A binder for this site on a protein adenylyltransferase faces a mixed chemical problem. A loop presents a histidine and a tryptophan among hydrophobic side chains and exposed backbone, with acidic residues on one flank and basic residues on another. An antibody has to cover the greasy parts while making up for the water it strips from the polar ones.

The target sequence: MSLYDEVVRQKEAIRRLAAARGAVNIRLFGSVILGEETPESDLDILVEFKPGTSLLDHSALIHDLEDLLGRKVDVLSEKGLHWAVRDRILQEAVPL

The starting antibody Fv: VH: QITLKESGPTLVKPTQTLTLTCTFSGFGYASVNDADSWIRQPPGKALEWLASIWRNGLKAYNPSLKSRLTVTKDTSKNQVVLTMTNMDPVDTATYYCARFQLGGYAYWGQGTLVTVSS VL: DIQMTQSPSSLSTSVGDRVTITCRASQDVSSRLAWYQQKPGKAPKLLIYDADTLQSGVASRFSGSGSGTDFTFTISSLQPEDVATYFCQQNYREPDTFGQGTKLEIK

The two are predicted to dock like this:
Amino acid sequence: MSLYDEVVRQKEAIRRLAAARGAVNIRLFGSVILGEETPESDLDILVEFKPGTSLLDHSALIHDLEDLLGRKVDVLSEKGLHWAVRDRILQEAVPL
Amino acid sequence: QITLKESGPTLVKPTQTLTLTCTFSGFGYASVNDADSWIRQPPGKALEWLASIWRNGLKAYNPSLKSRLTVTKDTSKNQVVLTMTNMDPVDTATYYCARFQLGGYAYWGQGTLVTVSS
Amino acid sequence: DIQMTQSPSSLSTSVGDRVTITCRASQDVSSRLAWYQQKPGKAPKLLIYDADTLQSGVASRFSGSGSGTDFTFTISSLQPEDVATYFCQQNYREPDTFGQGTKLEIK
């Protein structure tokens, strides 16, 4: 079973955890979408944080998702992307 | 805790190539948005971004200096290397390596002063 | 390149005073703006990123605001250890660019 299939199976749990931390518009990108993941690959997730969310919400979401999925998770916001990586990540990102 | 340290020559003659190494310890890249970067500061002047390298090997260079710069990384040694060709006295500066994380350069080395002089 | 213009270039004030420094970008940088503190002979220290987000471990007397082209950095009550030069920096458009700095001193 691929990492993508595992993530899709858990999508309602992922959305619920994200919403609890003020995150919406969940998208996947990186190796999981490109078919390049290994057992050691991080799961790369792009979100939108609602106004008023904090750094604590961001950190908590990472921990919640790592607990759920049993692997390292990288959570990025669209507004937090460096110019060098922004267009590529937005272009490759796929809605969950 | 991530620490970074620059190493390399402190005196370089005009036209020579400068090679600087950043050695980091602690954890590696946490995010695809994270980059190791080279930033310089001429005495009494503003910081100038030179080059960055991301976890996936993507590189970016300051366009005004792009033809003179190469950045590489060796993950087995926890090192990021900057090469800058054709050094000139105006390139005299403190050279920093720094880790971009989240929305800014969160971790910096102590810096190394490189003087370009005959 | 996006030019980052800081004002004032230097400032001398008293312990306990409120300090305000402005940064103007020559083009829209959205909220992709950071503020740094640099003491003589030391590397810069990140204080604020994304215009208004305080970096972990940074004192709450530091704050930032703004978006687009006009940004403000504030120290609510100046402390002796805050004597330094302060810089803004944008990472919205290539290349990353820094302001020339504001030198803060205590009377």

HC and LC mark the binder's heavy and light chains, and residues without either label belong to the target. Numbering runs sequentially along each chain, not by an antibody scheme. Every structure and outcome here is a computed view of the interface, not a laboratory measurement. Each candidate is built on the working design, the best so far, and compared with it.

The first candidate is HC V32I + HC N33E, in CDR-H1. HC Val32 rests against Phe29 and makes a backbone hydrogen bond to Asp74, while HC Asn33 lies against Leu76 and Leu81 and hydrogen-bonds to the backbone of Gly80 and His82. Predicted affinity falls, and the binder can no longer be placed reliably. Glutamate cannot donate hydrogen bonds as asparagine does and is costly to bury, though the bulkier isoleucine may share the blame.

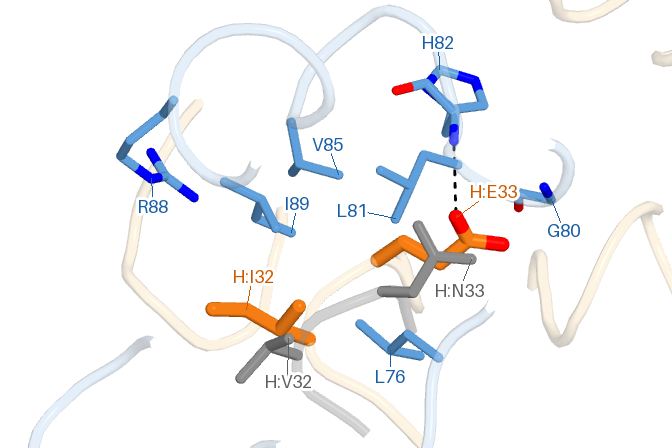
HC V32I + HC N33E near Leu76, Gly80, Leu81 and His82, with old side chains in gray, new ones in orange and target residues in blue. Throughout, dashed lines are the polar contacts of just the one model drawn; the discussion ignores those that don't recur across predictions.

HC L102F + LC Y92R changes a leucine that grazes Leu55, His58 and Gly80, and a tyrosine that leans on Arg86 and hydrogen-bonds to it through the backbone. The pair comes out behind in the prediction. HC Phe102 settles against Leu55 and His58, but LC Arg92 trades the tyrosine's contacts for a positive charge beside Arg86, and HC Ser31 loses its hydrogen bond to Asp74. Repulsion and lost contacts probably outweigh the added packing.

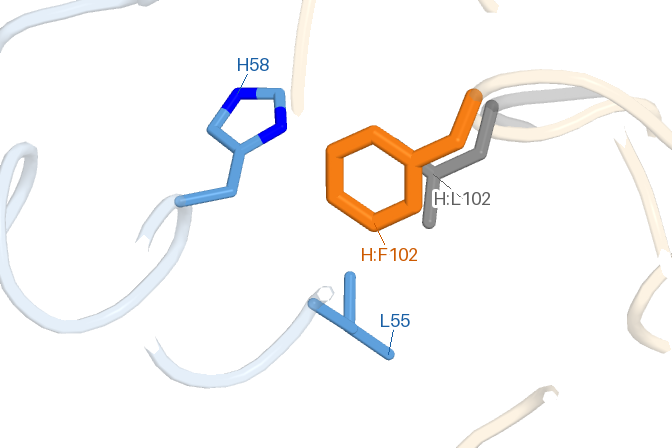
HC L102F beside Leu55 and His58.

In HC F100I + LC R32K, the original phenylalanine sits against His82. The arginine lies along Lys79 and Gly80, bonding to the Lys79 backbone close to the like charge of Arg86. Predicted affinity is about level, so the starting design stays. HC Ile100 only brushes His82, LC Lys32 bonds to the Gly80 backbone, and LC Asn91 loses its backbone bond to Trp83. Preserving hydrophobicity at one position and charge at the other may be enough.

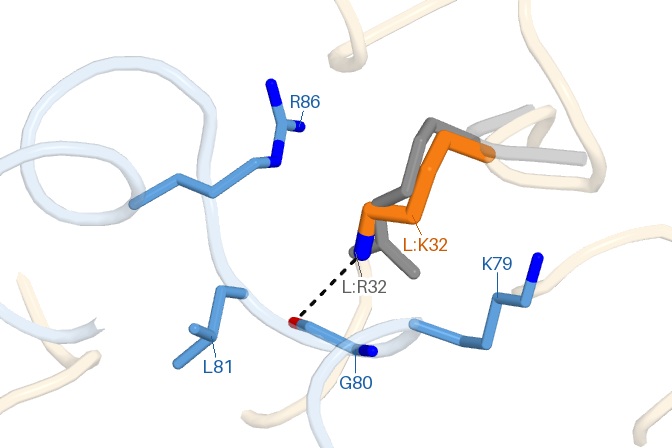
LC R32K with Lys79, Gly80, Leu81 and Arg86.

HC F100N replaces the same ring on His82 with a small amide. Predicted affinity falls, and no dependable binding geometry emerges. Since isoleucine is tolerated in the previous pair, this CDR-H3 position seems to need hydrophobic bulk more than aromaticity.

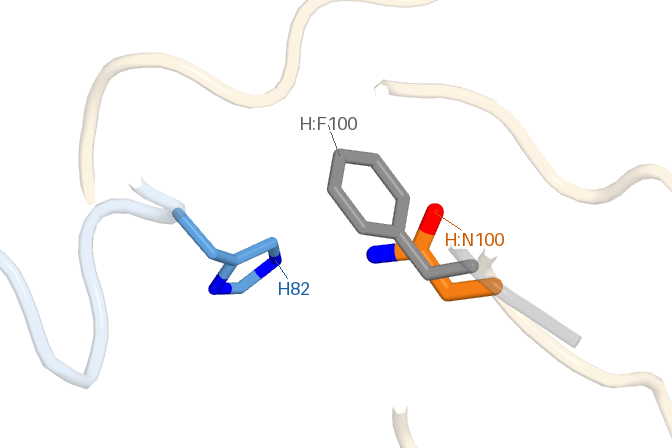
HC F100N next to His82.

HC R55L + LC D96S removes an arginine in marginal contact with Asp42 and an aspartate that hydrogen-bonds to His82 and Trp83. This candidate comes out far behind in the prediction, with its placement uncertain. The short, neutral serine is probably a poor substitute for a carboxylate that engages both residues, although the arginine's loss could matter too.

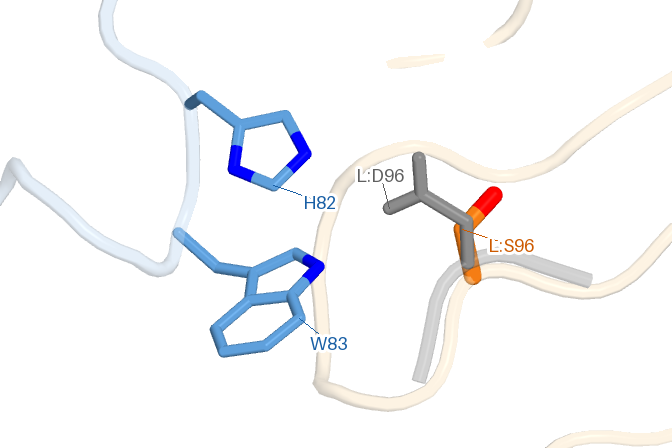
LC D96S, laid onto the working design's pose, with His82 and Trp83.

LC L54F enlarges a CDR-L2 leucine that just reaches the target's Leu55. The prediction hardly moves, and the mutation is not kept. The phenylalanine finds no lasting contact, which suggests that the position is too peripheral to matter much.

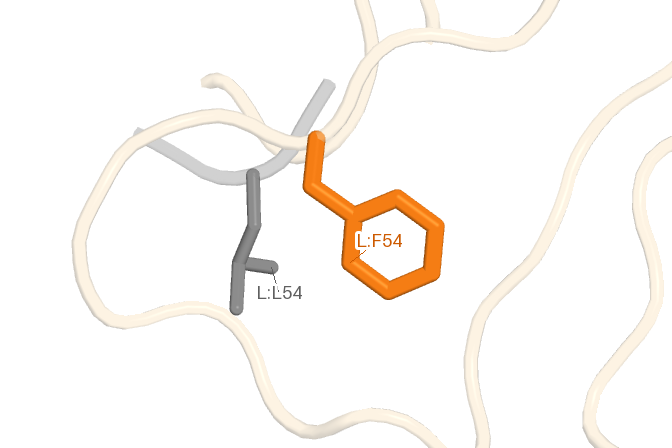
LC L54F, with no target residue near enough to draw.

HC V32A trims the valine that touches Phe29 and bonds through its backbone to Asp74. Predicted affinity rises, and this becomes the working design. Alanine preserves those interactions, while neighboring HC Ser31 loses its hydrogen bond to Asp74. The contacts do not explain the gain; perhaps a smaller side chain lets the loop sit more comfortably.

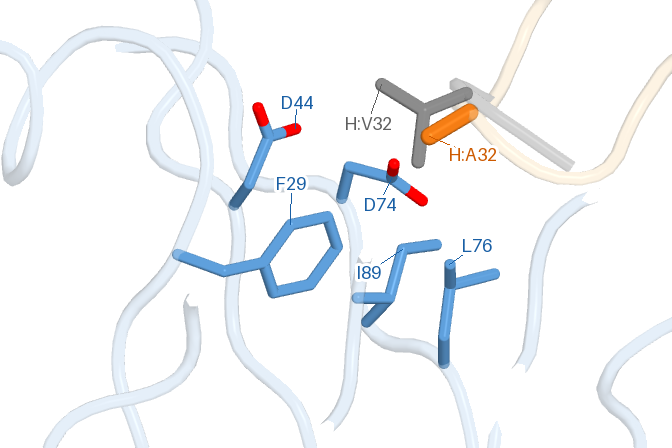
HC V32A among Phe29, Asp44, Asp74, Leu76 and Ile89.

HC N56D + LC Y92H alters an asparagine at the edge of Arg88 and the tyrosine lying against Arg86. Predicted affinity holds steady, and neither mutation is carried forward. HC Asp56 forms a salt bridge with Arg88, while LC His92 retains the backbone bond to Arg86 but not the packing. LC Arg32 also shifts its contacts from Gly80 to Glu78 and Arg86. Gains and losses may cancel.

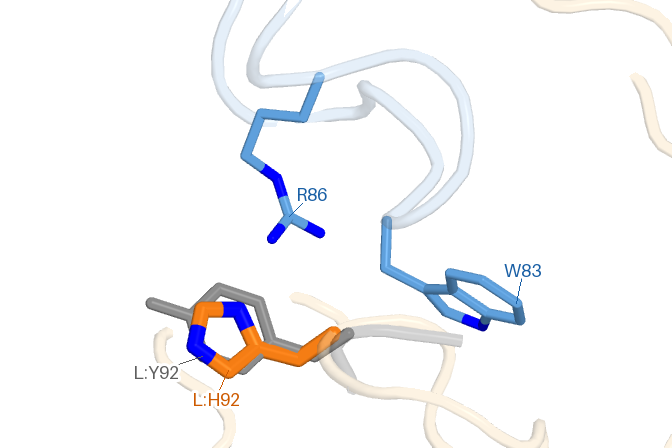
LC Y92H with Trp83 and Arg86.

HC N56D + LC R93A pairs the same change near Arg88 with removal of an arginine that skims Trp83. The prediction is again roughly even, leaving the working design in place. The salt bridge reappears, and LC Ala93 makes a backbone hydrogen bond to Trp83. An ion pair may earn little here, since both charges must shed water to form it.

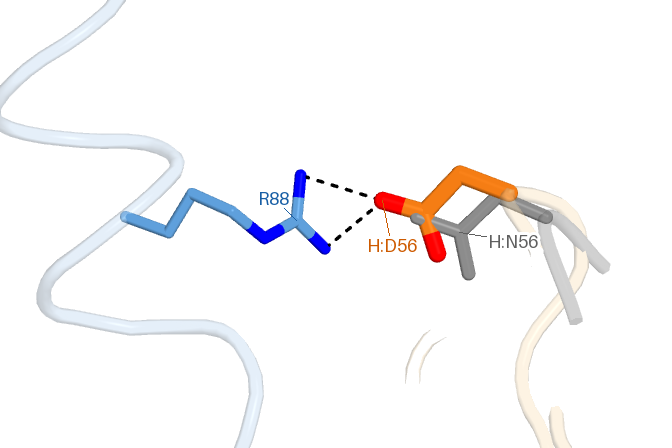
HC N56D opposite Arg88.

HC S31G + LC P95A changes residues in faint contact with the target, the serine with Asp74 and Leu76 and the proline with Trp83. Predicted affinity is essentially unchanged, and the pair is set aside. Both replacements remain marginal. CDR-L3 gains contacts with His82 and Trp83, while LC Arg32 lets go of Lys79 and LC Asn91 of His82, apparently an even trade.

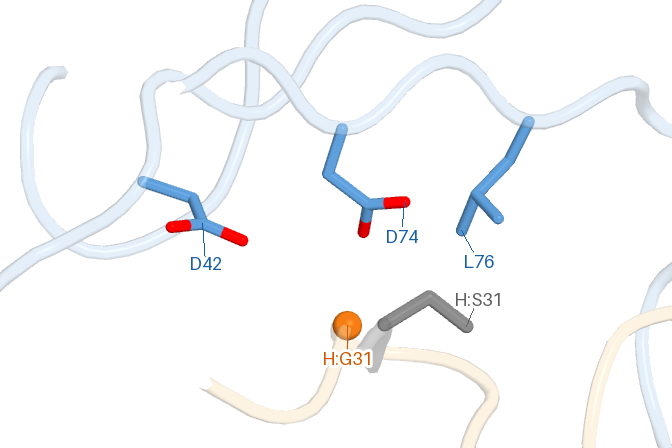
HC S31G near Asp42, Asp74 and Leu76.

LC E94D shortens a glutamate that lies against Trp83. It comes out about level in the prediction and is not adopted. Aspartate still meets the tryptophan, so side-chain length seems negotiable when the acid is preserved.

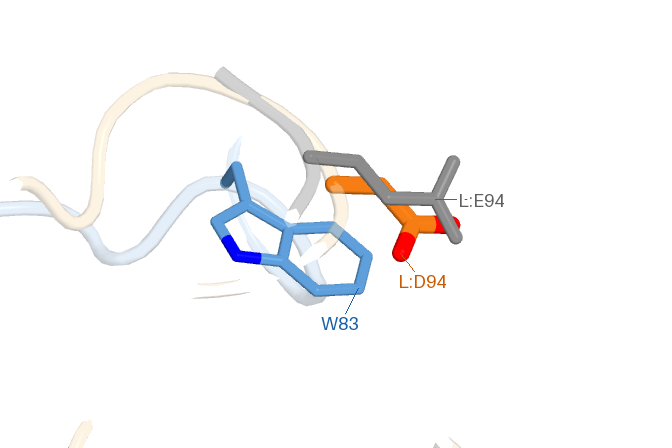
LC E94D beside Trp83.

HC Y29K + HC A30G replaces a tyrosine with no persistent target contact and an alanine that grazes Asp74. The pair comes out ahead in the prediction and joins HC V32A in the working design. HC Lys29 forms a salt bridge with Asp42, while HC Gly30 has no stable partner. A positive charge suits this acidic flank, and glycine may help the loop deliver it, but their contributions cannot be separated.

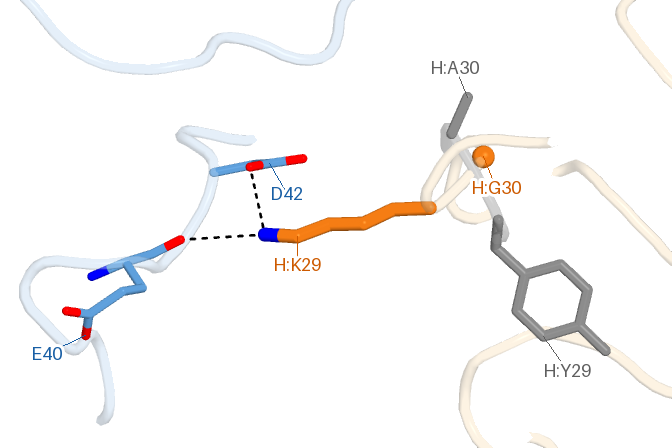
HC Y29K + HC A30G with Glu40 and Asp42.

HC K29Y + LC N91Y reverts the lysine paired with Asp42 and enlarges an asparagine whose backbone bonds to that of Trp83. Predicted affinity falls. LC Tyr91 keeps that bond, adds another to the Lys79 backbone and presses against Gly80, Leu81 and His82, yet the Asp42 salt bridge is gone. The result fits a useful role for the lysine, though the new ring could also crowd the target loop.

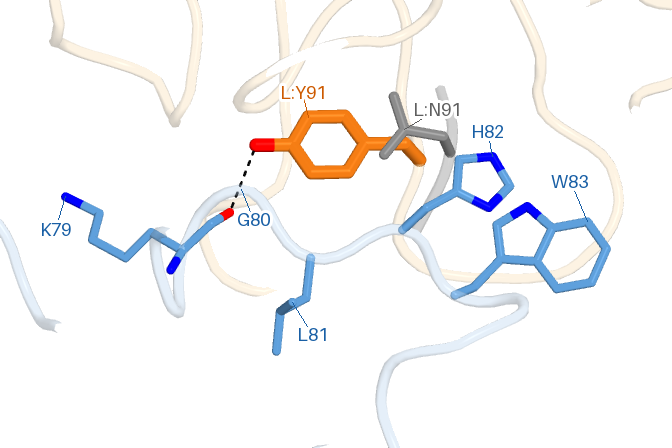
LC N91Y along the target loop from Lys79 to Trp83.

LC E94I puts a branched hydrocarbon in place of the glutamate against Trp83. Predicted affinity falls sharply. Isoleucine still contacts the tryptophan, and HC Ala60 now does too, so lost packing is no explanation. With aspartate tolerated, the likelier cause is loss of the negative charge, or a branched shape that suits the loop poorly.

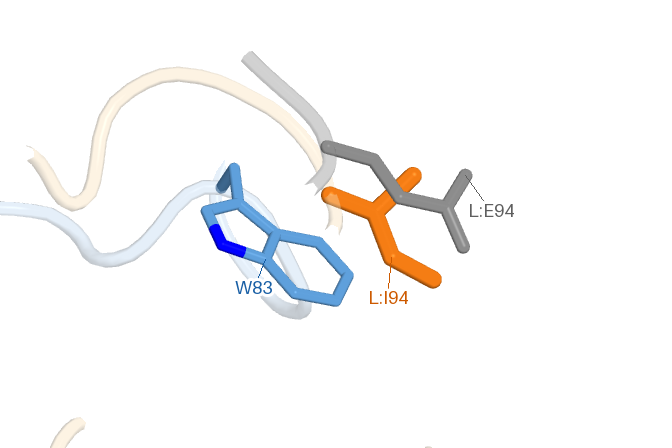
LC E94I next to Trp83.

LC E94V + LC D96W replaces that glutamate along with the aspartate bonded to His82 and Trp83. The candidate lands far behind in the prediction, without a trustworthy bound arrangement. Valine may repeat isoleucine's problem, and tryptophan is probably too large for the aspartate's place, besides lacking its hydrogen-bond acceptors.

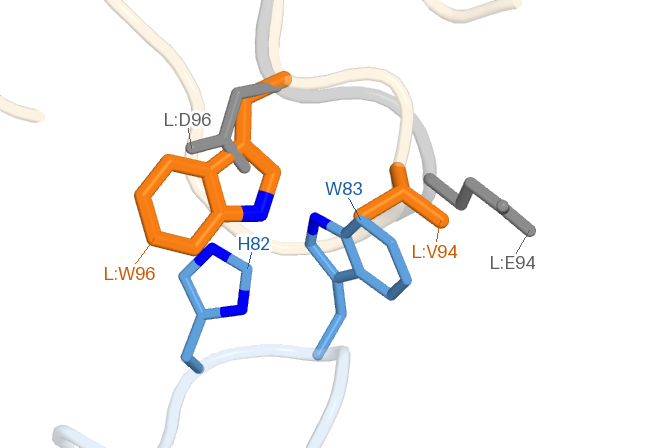
LC E94V + LC D96W, laid onto the working design's pose, with His82 and Trp83.

HC S31Y puts a large ring where serine lightly touches Asp74 and Leu76. Here predicted affinity falls. The tyrosine lies against Asp74, and a salt bridge that HC Arg55 makes to that aspartate in the working design disappears. The ring plausibly displaces a better partner, a problem glycine would not pose.

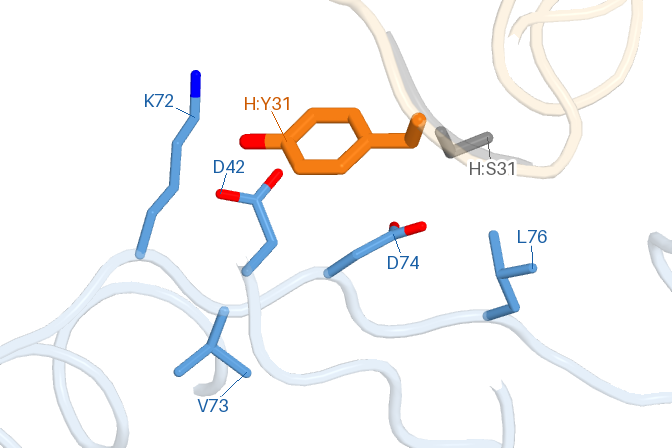
HC S31Y among Asp42, Lys72, Val73, Asp74 and Leu76.

LC Y92V + LC D96S changes the tyrosine, which in the current working design only brushes Trp83, and the aspartate that holds His82 and Trp83. Predicted affinity falls steeply. LC Val92 stays marginal, and LC Ser96 bonds to Trp83 but no longer engages His82. The backbone bond from LC Asn91 to Trp83 and the contact between HC Ala32 and Phe29 also vanish. Every candidate lacking LC Asp96 fares much worse, which implicates the carboxylate, although it is never changed alone.

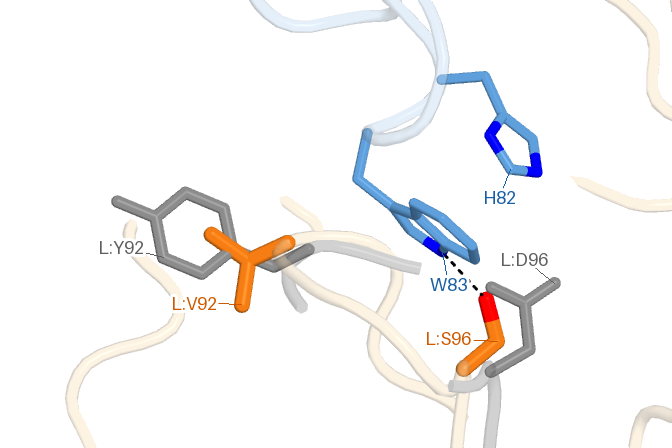
LC Y92V + LC D96S beside His82 and Trp83.

HC N56D + LC R32L changes the asparagine near Arg88 and the arginine that bonds to the Lys79 backbone close to Arg86. Predicted affinity rises, and both mutations enter the working design. HC Asp56 pairs with Arg88, LC Leu32 makes light contact with Lys79, Leu81 and Arg86, and HC Ala32 loses its backbone bond to Asp74. Earlier pairs containing HC N56D bring no gain, so removing a positive charge from this basic flank, which LC R32K does not do, may be the difference. Neither mutation is tested alone, however.

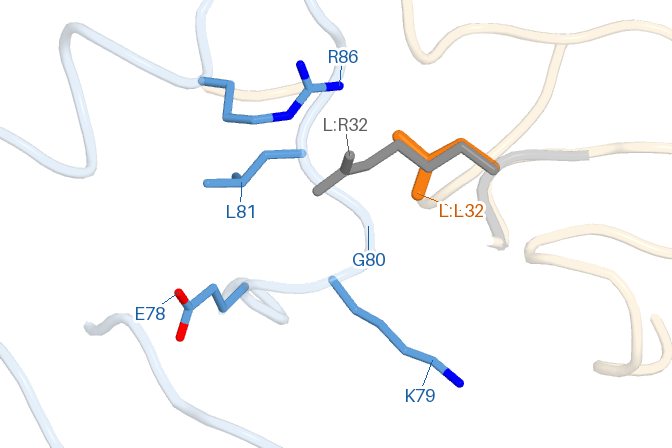
LC R32L with Glu78, Lys79, Gly80, Leu81 and Arg86.

The best design overall carries HC Y29K + HC A30G + HC V32A + HC N56D + LC R32L. It comes out far ahead of the start in the prediction, with a confidently modelled interface.

Its sequence: VH: QITLKESGPTLVKPTQTLTLTCTFSGFGKGSANDADSWIRQPPGKALEWLASIWRDGLKAYNPSLKSRLTVTKDTSKNQVVLTMTNMDPVDTATYYCARFQLGGYAYWGQGTLVTVSS VL: DIQMTQSPSSLSTSVGDRVTITCRASQDVSSLLAWYQQKPGKAPKLLIYDADTLQSGVASRFSGSGSGTDFTFTISSLQPEDVATYFCQQNYREPDTFGQGTKLEIK

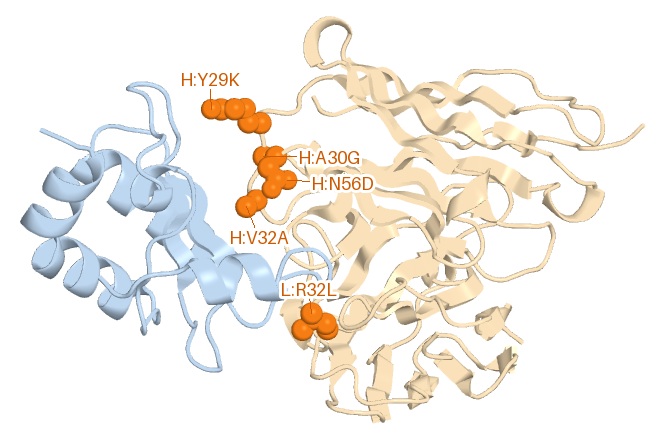
The whole final complex, with the target in pale blue, the binder in pale orange and side chains that differ from the start as orange spheres.

The predictions favor a binder built around His82 and Trp83. In CDR-L3, that means LC Asp96 hydrogen-bonding to both, an acid at LC position 94 against the tryptophan, and the backbone of LC Asn91 bonded to its backbone. Hydrophobic side chains surround this polar core: HC Trp49 on Trp83, HC Phe100 on His82, and HC Trp54 across His82, Ala84 and Val85. HC Asn33 supplies a neutral amide for the target loop's backbone, and LC Tyr92 covers Arg86.

On the flanks, the predictions favor complementary charge. HC Lys29 meets Asp42, HC Arg55 meets Asp44 and Asp74, and HC Asp56 meets Arg88, while an uncharged leucine at LC position 32 sits near Lys79 and Arg86. Small residues suit HC positions 31 and 32. The changes to avoid, by these predictions, are replacing the CDR-L3 acids with neutral side chains, putting a small polar residue at HC position 100, crowding Asp74 with a ring and, less certainly, placing an acid at HC position 33 or another positive charge beside Arg86.